The target was oligopeptidase A from Gammaproteobacteria, and the sequence used may represent a single domain. The site under study lay on a helical surface that mixes aromatic, aliphatic and charged side chains.

Target sequence: MTNPLLTPFSLPPFSAIKPEHVVPAVTKALEDCRAAVESAVAHGAPYSWENLCQPLAEVDDVLGRIFSPVSHLNSVKNSPELREAYEQTLPLLSEYSTWVGQHEGLYKAYRDLRDGDNYATLNTAPEKSG

Starting 75-residue minibinder: MTPEQKAEWADLLDIKASVIEMYNRKRDKLINQVRNDNSLSEEEKKEKIDKVHRQIRRQIIAFSRVIGSEQSALQ

Backbone model:
């Protein structure tokens, strides 16, 4: 059974989204976020926009695209089943936020990025430093 | 909070601000590429620039969740 929250969409398929799709989709998106963090950190120094910032931004963007329609449906078409599914996602999101915010390897990777040549290059005018 | 934890939190916030600045500079680079694209009409340029602003804003918000979550780190 295909989960509509996990399909690539430009407009959320609100009529196809059911409460049983919510927790599995958010769980998968968060697993992908955790995997992306470990993969990016495993690259090792030197860190760059391309090996650290971009892949993490992309996976977080997917998470946001999955959760946004769920949050919207909870606010405008709140049923007991949808509210329960939505509420089950909140501790999953909180656990991820805690885990990623305390991830020492990720903190060190971003510190390396701040201190390295890529940060210095990005601080110069883009059209001049080509 | 210990003095060591305060220092780590301050460094984390500085790193976060620095990376957000990198996203802003990426935005400016993408906008300049659109402005210099002579195959686009002025209306197409306006639409693409608007998309860049929305995309980068979403990525900054998503990044804020990845490192230094305000709810979970020291709050």
């Amino acid at each position: 059974m295909t989960n509509p929250l996990l399909t690539p969409f430009s407009l959320p398929p609100f009529s196809a989204i059911k409460p049983e799709h919510v927790v599995p989709a958010v769980t998968k998106a968060l697993e992908d976020c955790r995997a992306a963090v470990e993969s990016a950190v495993a690259h090792g120094a030197p860190y760059s926009w391309e090996n650290l910032c971009q892949p993490l931004a992309e996976v977080d963007d997917v998470l946001g695209r999955i959760f946004s329609p769920v949050s919207h449906l909870n606010s405008v078409k709140n049923s007991p089943e949808l509210r329960e599914a939505y509420e089950q996602t909140l501790p999953l999101l909180s656990e991820y936020s805690t885990w990623v915010g305390q991830h020492e390897g990720l903190y060190k990777a971003y510190r390396d990025l701040r201190d390295g040549d890529n940060y210095a290059t990005l601080n110069t005018a883009p059209e001049k430093s080509g | 909070m210990t003095p060591e934890q305060k220092a780590e939190w301050a460094d984390l916030l500085d790193i976060k601000a620095s990376v957000i600045e990198m996203y802003n500079r990426k935005r400016d680079k993408l906008i300049n590429q659109v402005r210099n694209d002579n195959s686009l009409s002025e209306e197409e340029k306006k639409e693409k620039i608007d998309k860049v602003h929305r995309q980068i804003r979403r990525q900054i918000i998503a990044f804020s969740r990845v490192i230094g979550s305000e709810q979970s780190a020291l709050q």

Nothing here was measured: every structure was predicted, and every effect on binding was a computational judgment of the modelled interface. Each step made substitutions in the current lead, meaning the best binder up to that point.

## Step 1: M22Q/R25K/R58Y

M22Q/R25K/R58Y was expected to reduce affinity. Binder helix 1 traded a thioether for an amide and one positive side chain for another, while helix 2 exchanged a charge for an aromatic ring. Neither the start nor the variant could be placed reliably on the target, so contacts offered no explanation.

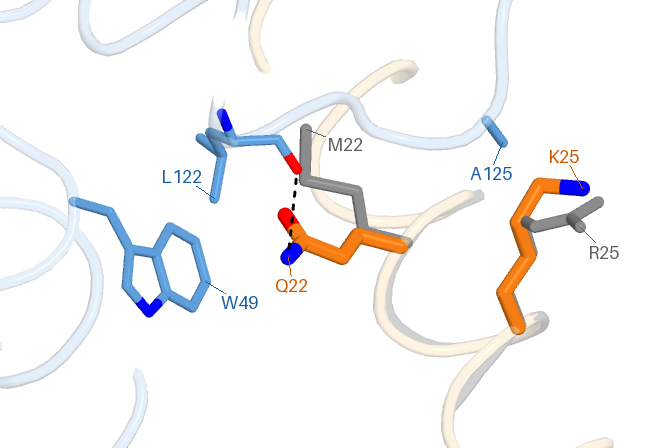
M22Q and R25K with target Trp49, Leu122 and Ala125, showing old side chains in gray, new ones in orange and target residues in blue. Here and below, any dashes link polar atoms that lie close in one sampled model; the text follows the consensus of the predictions, so the two can differ.

## Step 2: L12F/F63Y

Predicted affinity fell with L12F/F63Y. The pair added a ring to binder helix 1 and a hydroxyl to a ring on helix 2, but the binding geometry stayed uncertain.

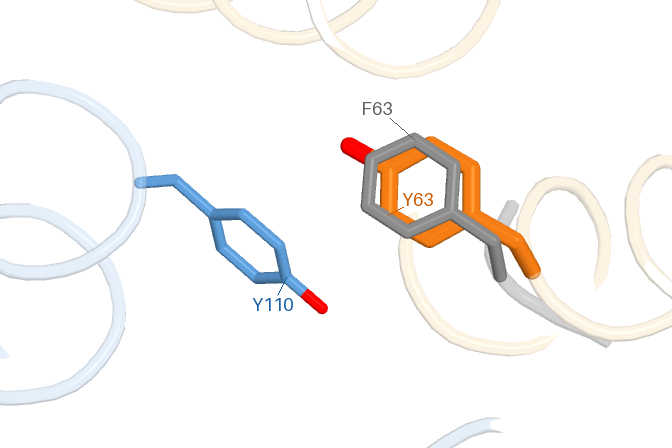
F63Y shown with target Tyr110.

## Step 3: M22T/V66F

M22T/V66F was also expected to reduce affinity. The binder's flexible Met22 became a short, branched threonine and its Val66 a bulky phenylalanine. Without a dependable pose, neither could be blamed.

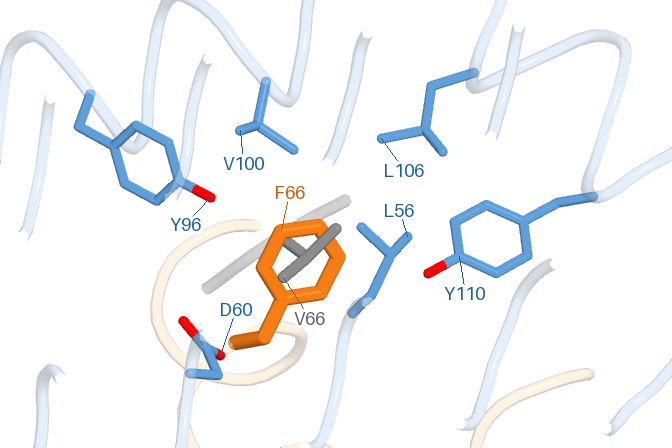
V66F among target Leu56, Val100, Leu106 and Tyr110.

## Step 4: L12Y/Y23N

For L12Y/Y23N, the prediction was weaker binding. Binder helix 1 gained an aromatic ring at one position and lost one farther along, with no trustworthy interface to interpret.

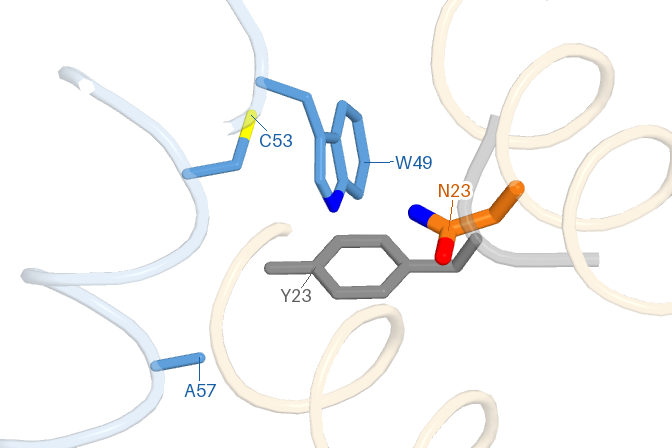
Y23N with target Trp49, Cys53 and Ala57.

## Step 5: M22W/V66A

M22W/V66A lowered the expected affinity. Enlarging a nonpolar side chain on binder helix 1 while trimming one on helix 2 left the pose unresolved.

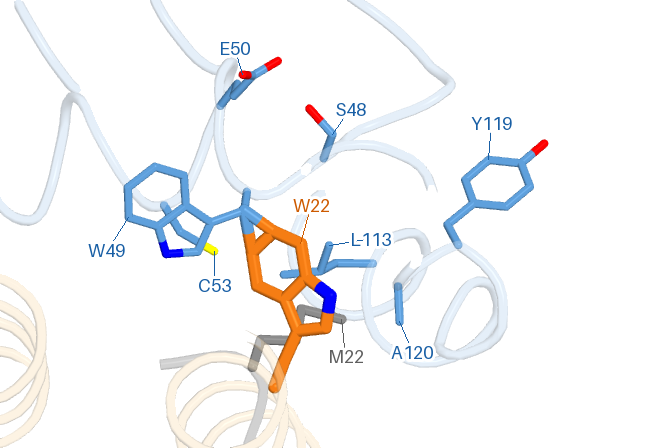
M22W with target Trp49, Cys53, Leu113 and Tyr119.

## Step 6: I15L/K29A

I15L/K29A was expected to leave affinity about unchanged. Leucine kept the size and hydrophobicity of binder Ile15, and alanine removed the charge of binder Lys29. Placement remained uncertain, and the pair was not kept.

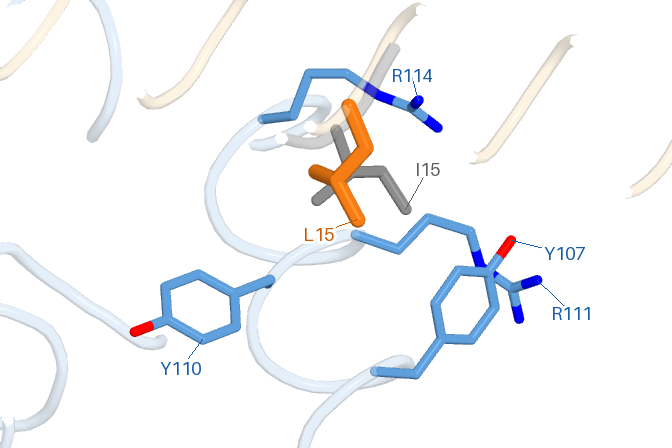
I15L among target Tyr107, Tyr110, Arg111 and Arg114.

## Step 7: D14Y/R25W

With D14Y/R25W, affinity was predicted to drop. Two charged residues on binder helix 1 became large aromatics without yielding a credible pose. The starting design remained the current lead.

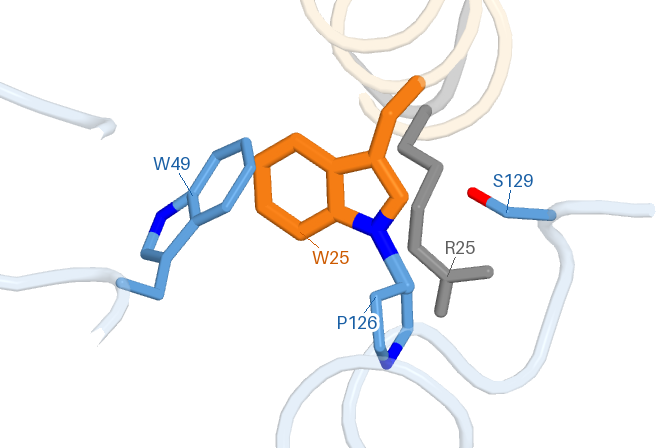
R25W with target Trp49, Pro126 and Ser129.

## Step 8: R58N/F63L/I67Q

R58N/F63L/I67Q was expected to enhance affinity greatly, and the variant became the current lead. The binder now had a well-defined pose. Along its helix 2, Asn58 grazed target Asp60, Leu63 rested against target Tyr110, and Gln67 formed a backbone-to-backbone hydrogen bond with target Gly101. Smaller side chains at binder positions 58 and 63 may have let the helix approach more closely, but no substitution was tested alone.

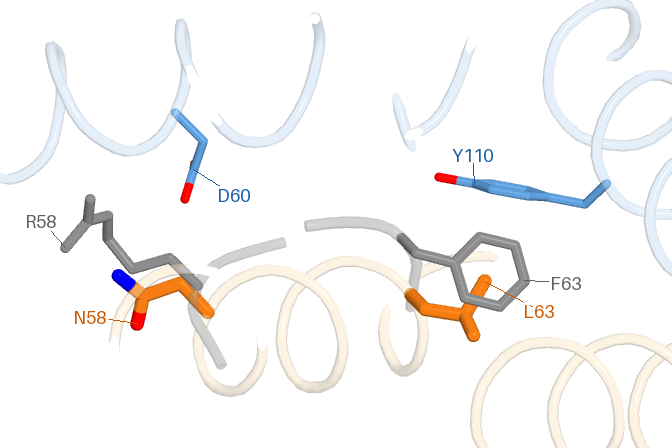
F63L and R58N with target Asp60 and Tyr110, the old binder superimposed on the new pose.

## Step 9: D14E/L63M/V66G

D14E/L63M/V66G was expected to reduce affinity sharply, and the pose became unreliable. In the lead, binder Asp14 formed a salt bridge with target Arg114, Leu63 met target Tyr110, and Val66 brushed target Gly101 and Tyr110. Glutamate kept the charge but lengthened its reach, and methionine stayed nonpolar. Glycine removed a side chain and may have loosened the helix.

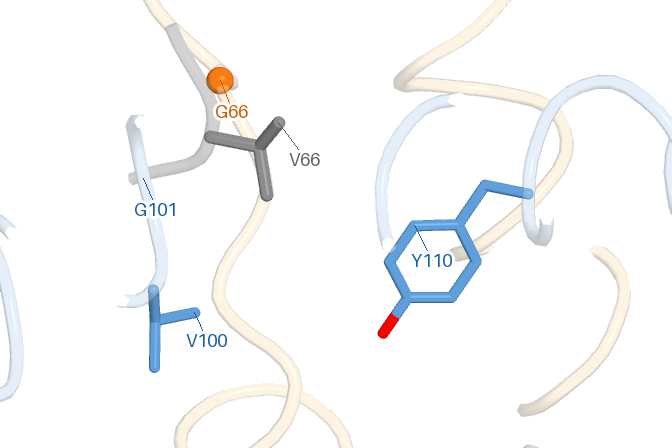
V66G overlaid on the earlier pose, with target Val100, Gly101 and Tyr110.

## Step 10: D14Y/Q55N/Q59V

D14Y/Q55N/Q59V brought a large predicted loss of affinity and no dependable pose. Tyrosine removed the charge that had paired with target Arg114. Binder Gln55 had lain against target Ala57 and Asp61 and hydrogen-bonded to target Glu58, while binder Gln59 also met Ala57. Their shorter replacements may have lacked the reach.

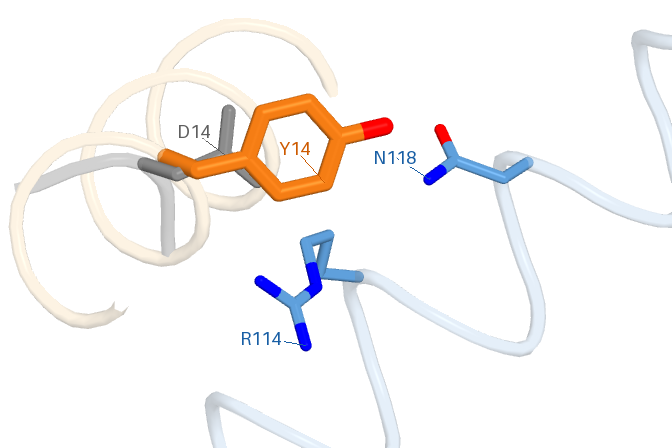
D14Y overlaid on the earlier pose, with target Arg114 and Asn118.

## Step 11: I15Y/K26L

For I15Y/K26L, much weaker binding was expected. Binder Ile15 had nestled among target Tyr107, Tyr110, Arg111 and Arg114, where tyrosine may have been too large. Binder Lys26 had lain against target Trp49, and leucine offered less length and no charge. The variant could not be placed with confidence.

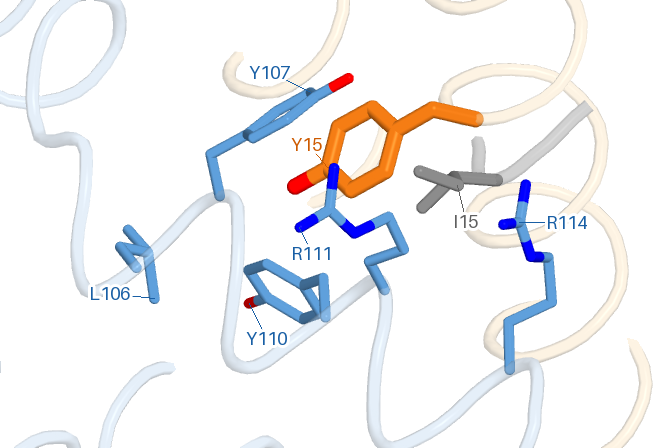
I15Y among target Tyr107, Tyr110, Arg111 and Arg114.

## Step 12: L12W/M22Y

L12W/M22Y was expected to reduce affinity. Binder Trp12 kept leucine's contact with target Tyr107. Whereas binder Met22 had touched target Leu113 and Asp117, Tyr22 hydrogen-bonded to the backbone of target Trp49 and packed against target Trp49, Cys53, Leu113, Tyr119 and Leu122. Binder Leu30 also reached that tryptophan. These richer contacts did not explain the setback.

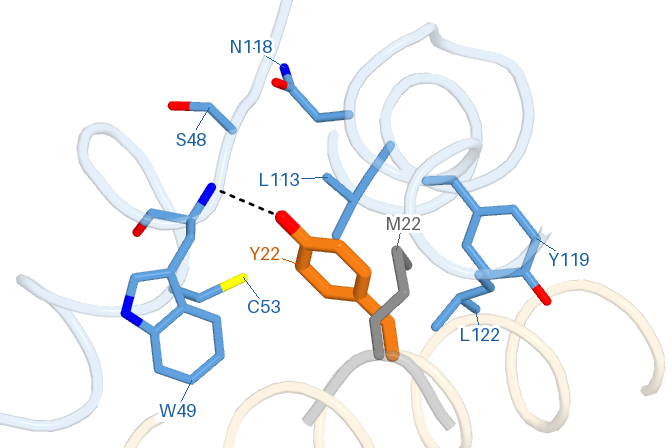
M22Y with target Trp49, Cys53, Leu113, Tyr119 and Leu122.

## Step 13: R54Y/Q55H

With R54Y/Q55H, predicted affinity fell steeply and the pose became uncertain. Tyrosine could not reproduce the salt bridge from binder Arg54 to target Asp61, and a rigid histidine replaced the glutamine that had bonded to target Glu58. Losing a positive charge opposite this acidic patch plausibly contributed.

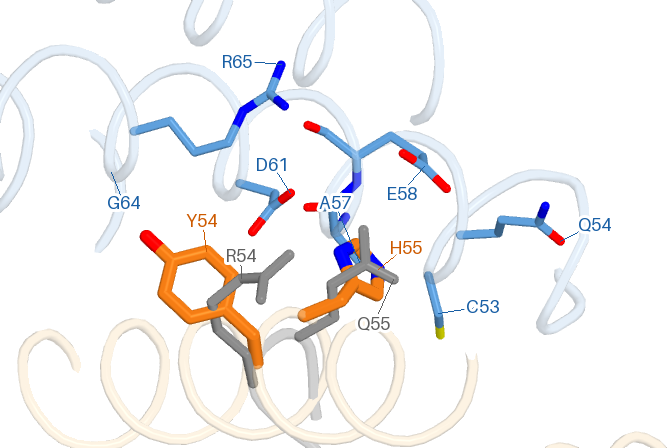
Q55H and R54Y overlaid on the earlier pose, with target Ala57, Glu58 and Asp61.

## Step 14: Y23L/Q55L

Y23L/Q55L was expected to enhance affinity, and both substitutions entered the current lead. Binder Leu23 retained tyrosine's packing against target Trp49 and Cys53. Binder Leu55 gave up glutamine's hydrogen bond but lay across target Ala57, Glu58 and Asp61. Elsewhere, binder Leu30, Asn58 and Gln59 gained packing against target Trp49, Asp60 and Cys53, respectively. Together, the leucines may have allowed a snugger fit.

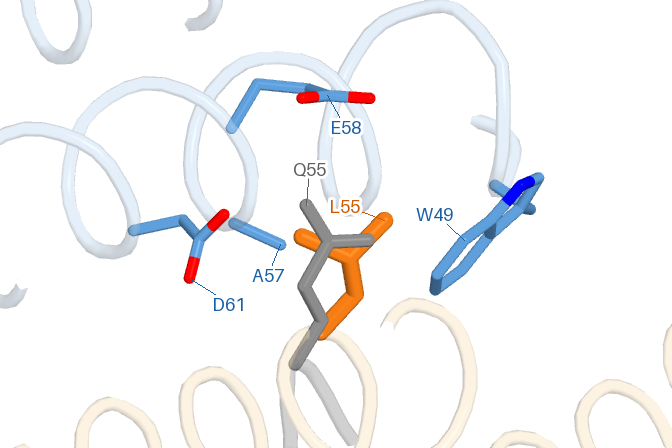
Q55L with target Trp49, Ala57, Glu58 and Asp61.

## Step 15: A62W/Q67L/G68V

A62W/Q67L/G68V was expected to reduce affinity greatly. Binder Ala62 had only skimmed target Asp60 and Tyr110, whereas Trp62 pressed against target Leu56, Val100, Leu106 and Tyr110. However, binder Leu67 lost the backbone bond to target Gly101, and Val68 lost glycine's faint contacts. Binder Arg54 gained packing against target Asp61, but binder Asn58 and Val66 lost theirs against target Asp60 and Tyr110. The added bulk may have displaced the end of helix 2.

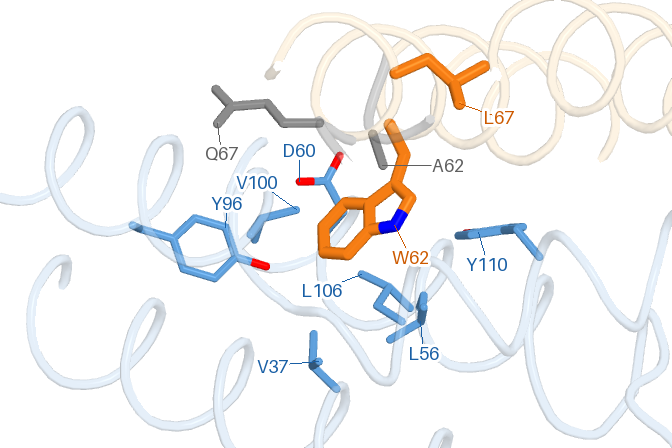
A62W and Q67L with target Leu56, Val100, Leu106 and Tyr110.

## Step 16: L63M/Q67N

L63M/Q67N made little difference to expected affinity and was not carried forward. Binder Met63 still met target Tyr110, and binder Asn67 kept the backbone bond to target Gly101. Other contacts came and went: binder Gln59, for example, left target Cys53 for target Leu56 and Asp60. The tolerance of methionine suggested that D14E or V66G mattered more in step 9.

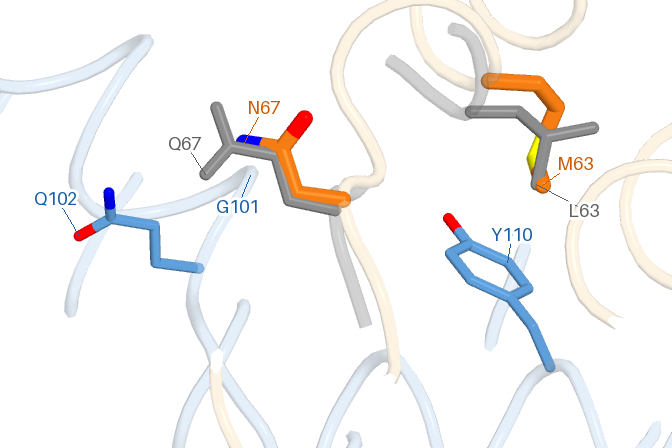
Q67N and L63M with target Gly101, Gln102 and Tyr110.

## Step 17: L55Y/Q59K/G68F

For L55Y/Q59K/G68F, the prediction was a large drop in affinity, with no reliable pose. Binder Gln59 had packed against target Cys53 and Ala57 and hydrogen-bonded to target Tyr110, a setting that may not suit a charged lysine. Rings could also have caused crowding where binder Leu55 lay against target Ala57, Glu58 and Asp61, or where binder Gly68 approached target Gly101, Glu104 and Tyr107.

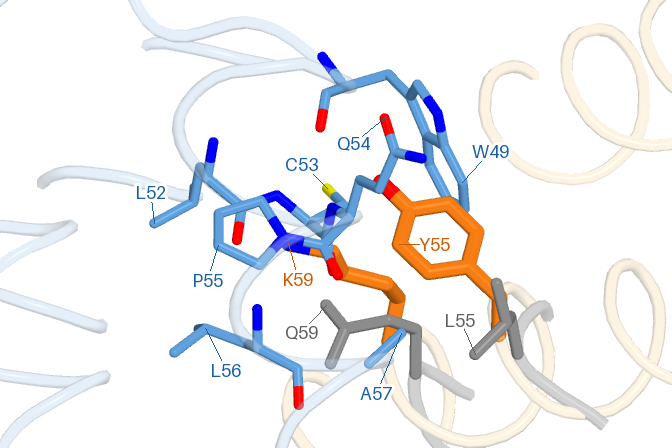
Q59K and L55Y overlaid on the earlier pose, with target Trp49, Cys53 and Ala57.

## Step 18: S18T/Q67I

S18T/Q67I was expected to enhance affinity and gave a new lead. Binder Thr18 packed against target Arg114 as serine had, now with an extra methyl group. Binder position 67 returned to isoleucine, losing the bond to target Gly101 and making no lasting contact. Meanwhile, binder Val19 reached target Arg114, and binder Val66 reached target Val100 and Leu106. This packing may have outweighed the lost bond, whose absence alone therefore seemed unlikely to explain step 15.

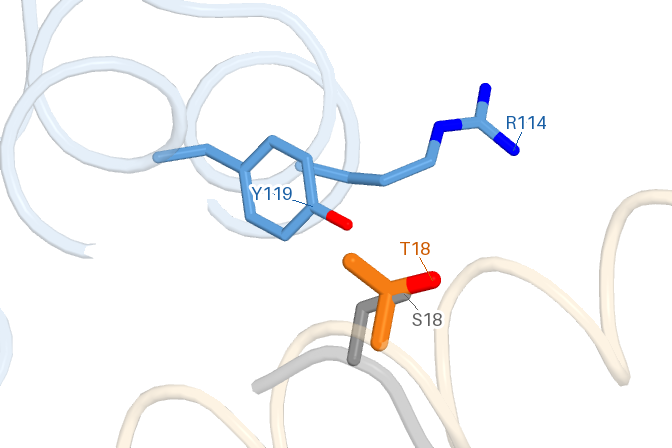
S18T with target Arg114 and Tyr119.

## What the predictions favored

The best design came from step 18 and was predicted to bind far better than the start, from which it differed by S18T/Y23L/Q55L/R58N/F63L.

Final sequence: MTPEQKAEWADLLDIKATVIEMLNRKRDKLINQVRNDNSLSEEEKKEKIDKVHRLIRNQIIALSRVIGSEQSALQ

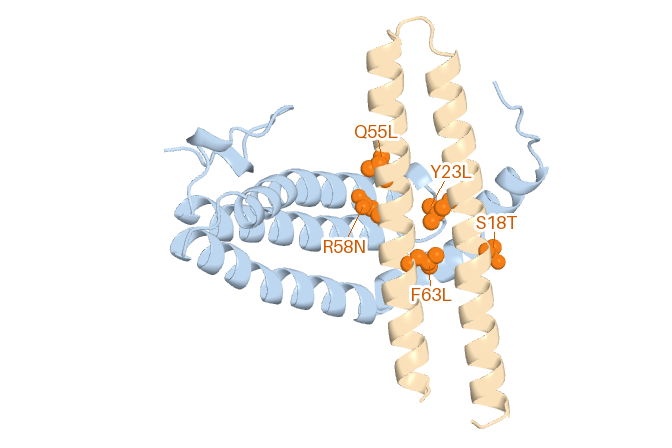
The final complex, with the target pale blue, the binder pale orange and side chains that differ from the start as orange spheres.

On binder helix 1, the predictions favored acidic Asp11 and Asp14 pairing with target Arg114, with the binder's compact, branched Ile15, Thr18 and Val19 packed around that arginine. Nonpolar binder Leu12 met target Tyr107, and binder Met22 met target Leu113 and Tyr119. Binder Leu23, Lys26 and Leu30, with Ile56 from helix 2, covered target Trp49, and the lysine also paired with target Glu50.

On helix 2, they favored positive binder Lys51 and Arg54 opposite target Glu58 and Asp61, with binder Leu55 lying across that patch. The binder's neutral Asn58 and Gln59 hydrogen-bonded to the target's Ala57 backbone and Tyr110, respectively. Medium-sized nonpolar residues at binder positions 63 and 66 flanked that tyrosine, while binder Arg65 and Ser69 added hydrogen bonds to target Ser97 and Gly101.

The predictions disfavored variants that removed the charge at binder position 14 or 54, replaced binder Gln59, put glycine at 66, or brought large aromatics to 12, 15, 22, 55, 62 or 68. Because substitutions came in groups, each warning was an inference. Overall, the models preferred matched charges and modest aliphatic side chains to added bulk, even when that bulk made more contacts.